# Designing a minibinder against bacterial gluconokinase

The target was a bacterial gluconokinase.

Target sequence: MVMGVSGTGKTTVATELAARHGALFIEGDSLHPPANIAKMSAGIPLDDEDRWPWLEVLASLLAFHHDEEISSVLTCSALKRSYRDVLRGGLPQDSLFFVHLAAPFAVLRARMEARDHFMPASLLQSQFDALEPLGPDELGAVFDVSQPVEDVISQVLAAIGD

Starting binder sequence: SRKRKKRLLKVVLKIVKLQLQVDDEDDDFDEPFKKKLKAYRKELKRKVGKIIREFMDSDDDPESFGVFFQSIIEEIRKFNKKILEAYEEEEKKQ

Structure prediction before any mutation:
């Protein structure tokens, strides 16, 4: 599972990880229902009730892949522990590794301003405010995406490749 | 095996059912907009149905499971892009 706020490069990292492991790549945002897409297009943050059906679908998919011994890499912001608990719900404790891609707010804001992709600073700030760091009992690690993507990928592979 | 095919199909149908949820209670939208969303749902149903039929007729090999799932996800991505563009256009009318 590749997680983090917007602009951290989840898709880039997840795609490369999937390619190197021969795993399936799944972009979790592509599985949002239309009602959530409408809210996000209007700049309205999703609440927990908006997310539960979507998270349950992702959890069902992860459980199927685990039961069938299919390797997969899924992207999801997964900002709150309660969301991560849903995603883990049907899995053995050591079967889902959270790759938390992180960078300081100023770094991500500068990257977004340098590109055509606009995101209001308030929206990025709301994601940072919602973010609950991985707990000590959660299998995963934090990776700093301020560095070149090649170095990030190498560090992630070292953390999970055994 | 046919049991593994049926399990994957159940998960895919759960995903597709989530995608086909359209809030028709949003009566503030005009009929052409609501017709557009309905047409997109119908198109997704048609394309997914074709992919499911081809999958159920195919051999039970692991490669065919990956191809099937990736085909479904791609159609969902196209559908979601159309939904997003439709809502963005409607908001610009305001």
């Amino acid at each position: 599972m590749v997680m983090g706020v917007s602009g951290t490069g989840k898709t880039t990292v997840a795609t490369e990880l999937a390619a190197r492991h021969g795993a399936l790549f799944i972009e979790g945002d592509s599985l949002h229902p239309p009602a959530n897409i409408a809210k996000m297009s209007a700049g309205i943050p999703l609440d927990d009730e908006d997310r539960w059906p979507w998270l349950e679908v992702l959890a069902s998919l992860l459980a199927f892949h685990h039961d069938e011994e299919i390797s997969s890499v899924l992207t999801c912001s997964a900002l709150k522990r309660s969301y991560r608990d849903v995603l883990r719900g049907g899995l053995p404790q050591d079967s889902l590794f959270f790759v938390h891609l992180a960078a300081p707010f100023a770094v991500l804001r500068a990257r977004m301003e340098a590109r055509d992709h606009f995101m209001p600073a308030s929206l990025l700030q709301s994601q940072f405010d919602a973010l609950e760091p991985l707990g000590p009992d959660e299998l995963g690690a934090v990776f700093d995406v301020s560095q070149p993507v090649e170095d990030v990928i190498s560090q992630v592979l070292a953390a999970i490749g055994d | 095996s046919r049991k593994r095919k049926k399990r994957l199909l159940k998960v895919v149908l759960k995903i597709v059912k989530l995608q086909l949820q359209v809030d028709d209670e949003d009566d503030d939208f005009d009929e052409p907009f609501k017709k557009k969303l309905k047409a997109y749902r119908k198109e997704l149903k048609r394309k997914v149905g074709k992919i499911i039929r081809e999958f159920m007729d195919s051999d039970d090999d692991p490669e065919s499971f990956g191809v099937f799932f990736q085909s479904i996800i791609e159609e969902i991505r196209k559908f979601n892009k159309k939904i997003l563009e439709a809502y963005e256009e409607e908001e610009k009318k305001q």

All structures and binding effects here were computed, and none has been checked by experiment.

## Binder helix 3 and position 15 of helix 1

Consider Arg77Val with Ile83Gln, both in binder helix 3. Arg77 had grazed target Glu27 and Ser30, while Ile83 lay against target Pro34 and Ile37. Predicted affinity fell below that of the starting design, which remained the current lead. The mutant could not be placed reliably. Polar glutamine may have suited that nonpolar patch poorly, but the swaps were not separated.

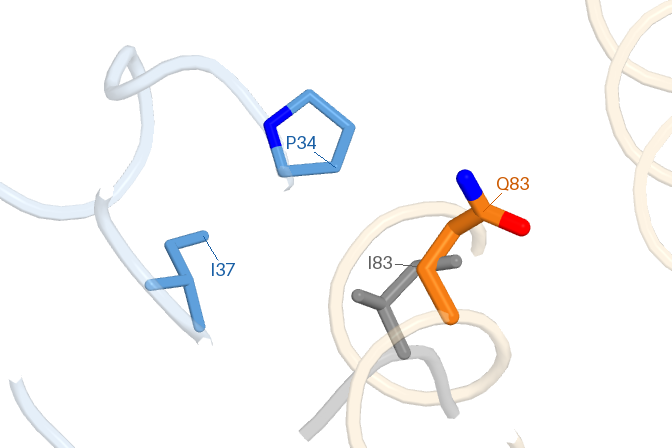
Ile83Gln near target Pro34 and Ile37, with the old side chain gray, the new one orange and target residues blue. Here and below, any dashes link polar atoms that lie close in one sampled model; the text follows the consensus of the predictions, so the two can differ.

Next came Asp23His in a binder loop and Pro62Leu in helix 3, where neither original residue had steady target contact. Modeled binding moved upward, and this mutant became the current lead. His23 remained unengaged, but Leu62 reached target Leu24, and binder Phe65 met target Ile70. Added hydrophobic contact was a plausible cause, although Asp23His may have contributed.

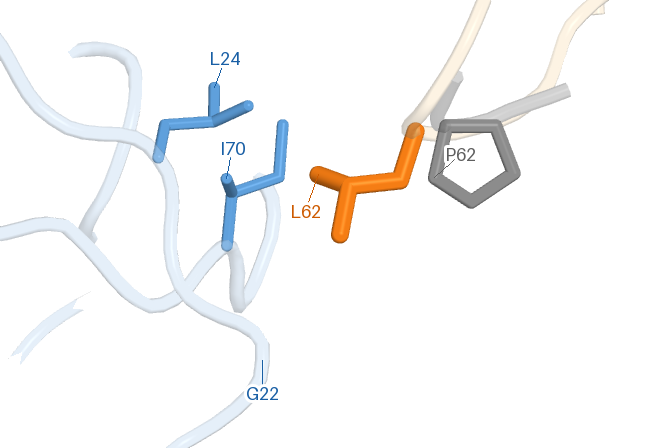
Pro62Leu near target Gly22, Leu24 and Ile70, with the old binder overlaid on the new pose.

In binder helix 1, Ile15 rested against target Leu31 and Val57. When Ile15Met was introduced, the predicted complex was weaker. Methionine kept those partners and added target Leu61, but binder Phe69 lost target Leu31 and binder Ile73 lost target Ser30. The longer chain may have disturbed its neighbors.

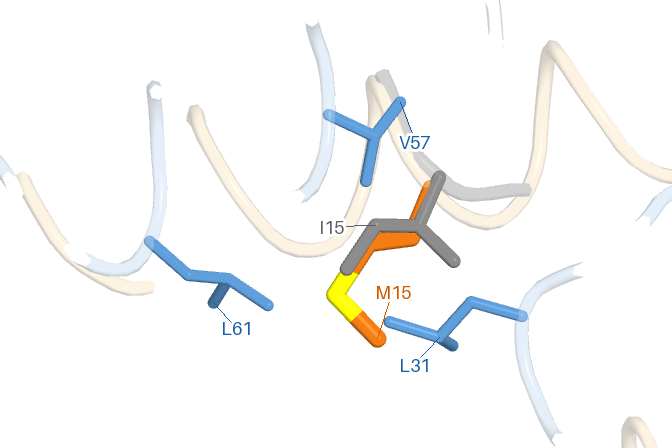
Ile15Met among target Leu31, Val57 and Leu61.

Ile83Leu changed the branching of a helix 3 side chain that touched target Pro34. It was expected to weaken binding. Leucine kept that contact, but binder Asn80 lost both its hold on Pro34 and its hydrogen bond to the target His32 backbone. Isoleucine's shape probably accommodated the surrounding contacts better.

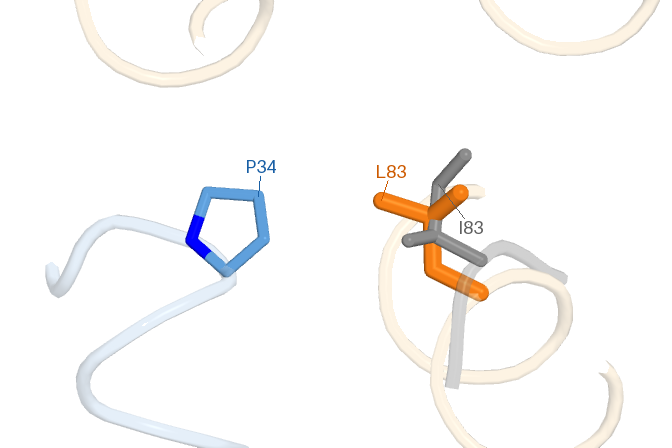
Ile83Leu beside target Pro34.

Phe69Met replaced a helix 3 ring that contacted target Ile26, Leu31 and Leu61. This mutant was a better predicted binder and became the current lead. Met69 retained only Ile26 and Leu61, so the gain did not come from additional partners. A flexible chain may have fitted between them more comfortably than a rigid ring.

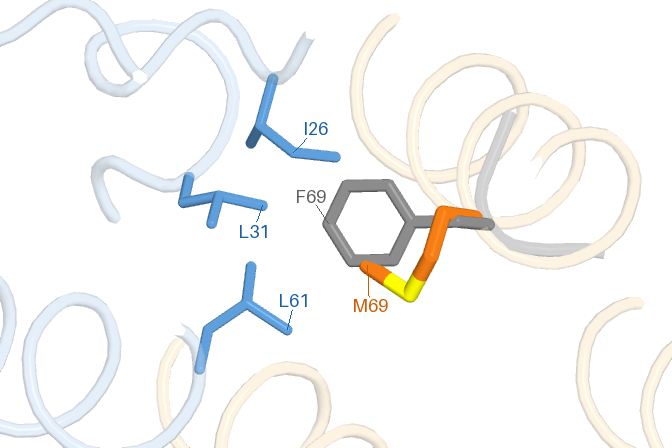
Phe69Met among target Ile26, Leu31 and Leu61.

## Binder helix 1 beside target Leu31 and Pro33

Leu8Tyr, Leu18Ile and Gln19Met came together. Leu8 had touched target Phe64, Leu18 had covered target Pro33 and Pro53, and Gln19 had hydrogen-bonded to the target Leu31 backbone. The predicted result was much worse. Tyr8 added a hydrogen bond to target His65, and Met19 lay along target Leu31, His32 and Pro33 without glutamine's bond. Ile18 only skimmed the prolines. Looser packing there or added bulk at 19 could have been responsible.

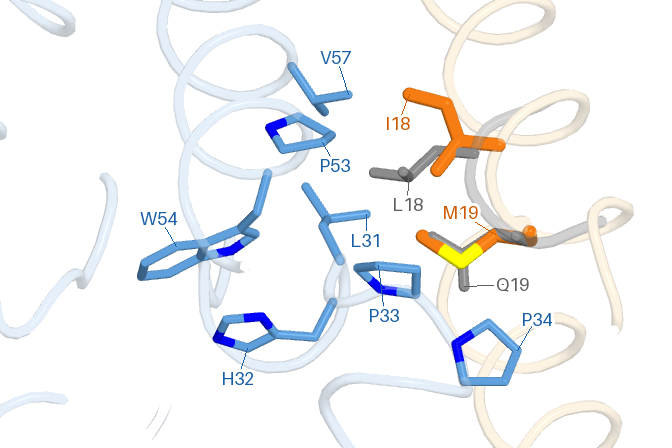
Gln19Met and Leu18Ile near target Leu31, Pro33, Pro53 and Val57.

Now consider Gln19Trp alone, at the residue bonded to the target Leu31 backbone. Computed affinity dropped far below the current lead's. No dependable pose emerged, though the large indole may simply have lacked room so near the target's main chain.

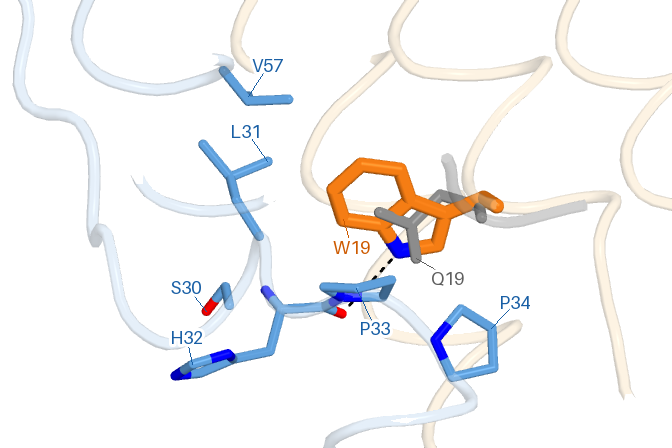
Gln19Trp near target Leu31, His32 and Pro33.

## Binder helix 3 beside target Ile37

Lys50Pro in helix 2 accompanied Leu84Val and Glu90Tyr in helix 3. Of the original residues, only Leu84 made steady target contact, with Ile37 and Ala38. Modeled binding moved upward, and all three swaps entered the current lead. Val84 kept the same partners, while Pro50 and Tyr90 stayed unengaged. The contacts did not explain the gain.

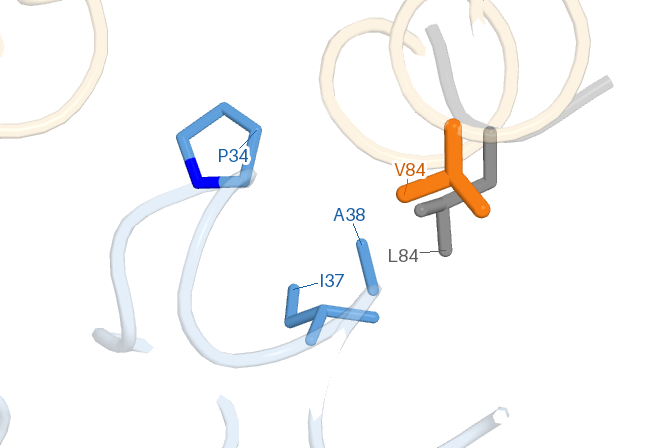
Leu84Val near target Pro34, Ile37 and Ala38.

Binder Asn80 hydrogen-bonded to the target His32 backbone and nestled against target Pro34 and Ile37. With Asn80Trp, the predicted complex was far weaker. Its geometry was uncertain, but tryptophan probably could not reproduce the fit and bonding of a small amide.

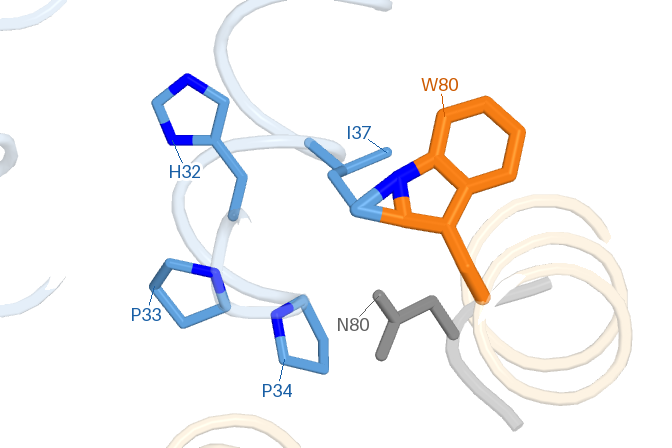
Asn80Trp near target His32, Pro34 and Ile37.

## The nonpolar faces of binder helices 1 and 3

Leu62Ile, Met69Val and Ile73Met altered helix 3. Leu62 had touched target Leu24, Met69 target Ile26 and Leu61, and Ile73 target Leu31. Together, the swaps were expected to make binding much weaker. Ile62 and Met73 gained partners, but Val69 had no steady contact. Valine was perhaps too short, although its effect was not isolated.

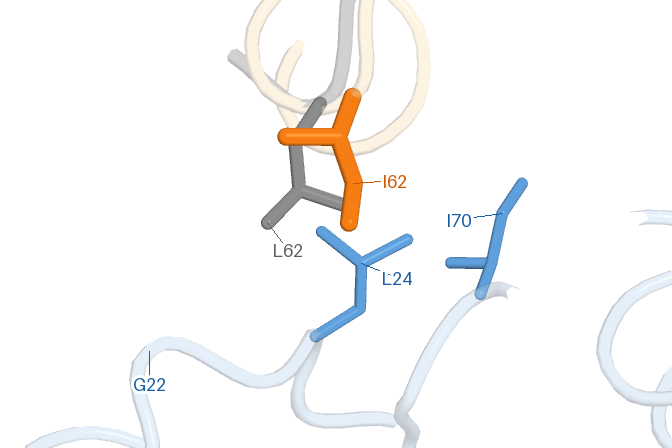
Leu62Ile near target Gly22, Leu24 and Ile70.

The next mutant combined Leu18Tyr, Gln70Phe and Val84Ile. Leu18 had contacted target Pro33, Pro53 and Val57, Gln70 had hydrogen-bonded to the target Phe25 backbone, and Val84 had met target Ile37 and Ala38. It was a far worse predicted binder than the current lead. Tyr18 added target Trp54, but Phe70 lost steady contact and Ile84 kept only Ile37. Phenylalanine's side chain cannot make glutamine's hydrogen bond, one possible cost among several.

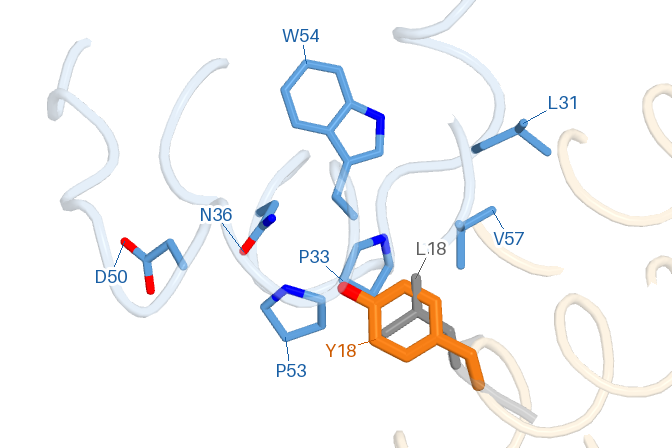
Leu18Tyr near target Pro33, Pro53, Trp54 and Val57.

Val11Phe, Leu62Phe and Ile76Val followed. Val11 had sat against target Ser60 and Leu61, Leu62 against target Leu24, and Ile76 had just brushed target Ser30. In brief, the prediction was much worse. The model found no trustworthy arrangement, so crowding by either new ring remained a conjecture.

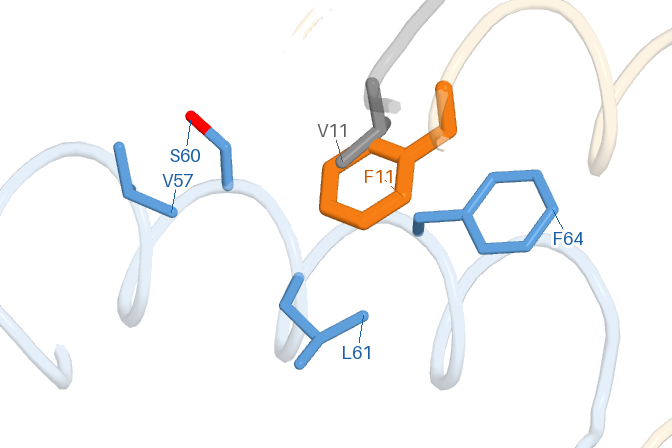
Val11Phe near target Val57, Ser60, Leu61 and Phe64.

## Binder helix 1 beside target Glu68

Consider Lys3Arg in helix 1 with Ser71Lys in helix 3, where neither original residue engaged the target steadily. Predicted affinity was essentially unchanged, and the current lead stayed. Arg3 formed a salt bridge with target Glu68, while Lys71 made no lasting contact. Exposed ion pairs often add little because water competes for the charges, which may have applied here.

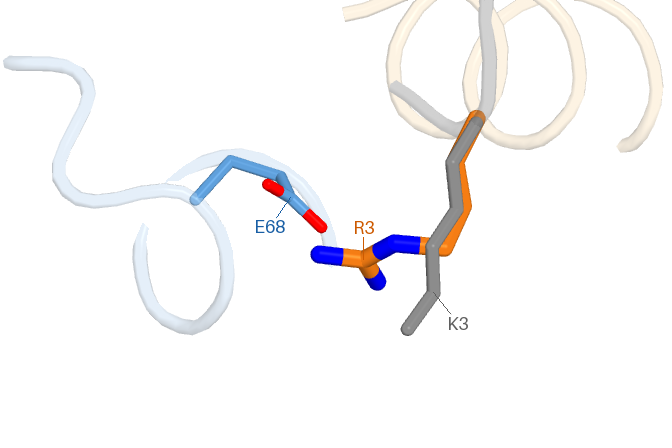
Lys3Arg beside target Glu68.

Arg7Lys and Gln19Ala came with Glu43Lys in helix 2. Arg7 had leaned on target Phe64 and formed salt bridges with target Asp67 and Glu68. Gln19 had bonded to the target Leu31 backbone, and Glu43 had no steady partner. Modeled binding moved neither up nor down appreciably, and the swaps were not kept. Lys7 retained Phe64 and the Glu68 bridge, Ala19 gave up the hydrogen bond, and Lys43 stayed unengaged. Unless the swaps offset one another, that bond was dispensable, suggesting that bulk had been tryptophan's problem at 19.

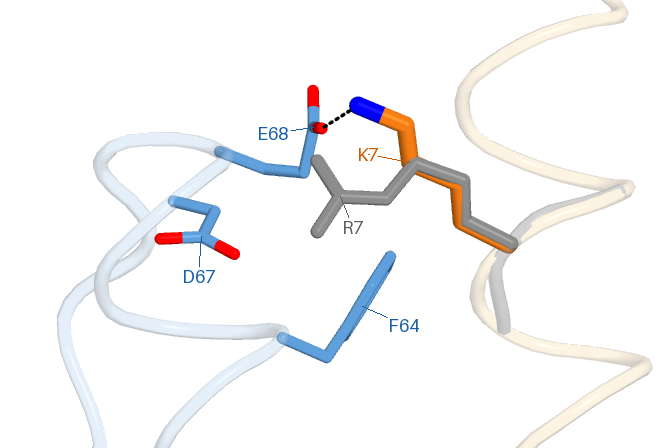
Arg7Lys near target Phe64, Asp67 and Glu68.

## Binder helix 3 beside target Ser30 and Pro34

Binder Arg77 hydrogen-bonded to target Ser30, and binder Ile83 touched target Pro34. When Arg77Lys and Ile83Leu were introduced, the predicted complex was weaker. Lys77 switched to a salt bridge with target Glu27, and Leu83 stayed on Pro34. Since Ile83Leu had already been unfavorable alone, it might have accounted for the decline.

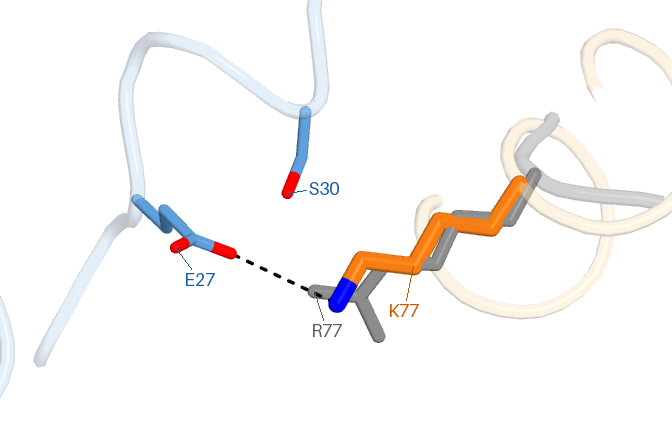
Arg77Lys near target Glu27 and Ser30.

Phe79Ile removed a helix 3 ring that lay against target Pro34. It was expected to make binding much weaker. Ile79 had no steady target contact. Aromatic faces stack well against proline, and the shorter, branched chain probably could not reach it.

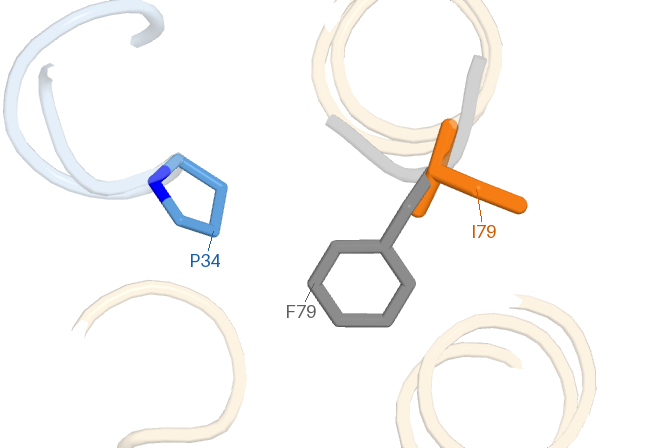
Phe79Ile beside target Pro34.

## What the target asks of a binder

The best design carried Asp23His, Lys50Pro, Pro62Leu, Phe69Met, Leu84Val and Glu90Tyr, and was predicted to bind far better than the start.

Final binder sequence: SRKRKKRLLKVVLKIVKLQLQVHDEDDDFDEPFKKKLKAYRKELKRKVGPIIREFMDSDDDLESFGVFMQSIIEEIRKFNKKIVEAYEEYEKKQ

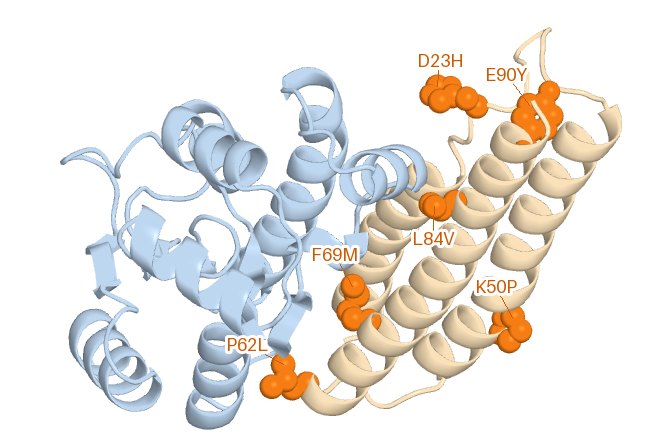
The final complex, with the target pale blue, the binder pale orange and side chains that differ from the start as orange spheres.

The predictions favored closely fitted nonpolar side chains. On binder helix 1, Val11, Ile15 and Leu18 covered the target surface around Leu31, Pro33, Val57 and Leu61. On helix 3, Leu62 met target Leu24, and flexible Met69 spanned target Ile26 and Leu61. Target Pro34 favored aromatic Phe79 and branched Ile83, with Val84 nearby on target Ile37 and Ala38. Single swaps supported the choices at 15, 69, 79 and 83, while the others rested on combined changes.

Among polar positions, the predictions favored a small amide at binder 80 for the target His32 backbone, and possibly Gln70 for the target Phe25 backbone. Binder Arg7 complemented target Asp67 and Glu68, but lysine seemed tolerated there, and another salt bridge nearby brought no evident gain. The models argued against tryptophan at binder 19 or 80, methionine at 15, leucine at 83 and isoleucine at 79. Extra contacts were a poor guide to predicted affinity, especially when neighboring contacts were lost.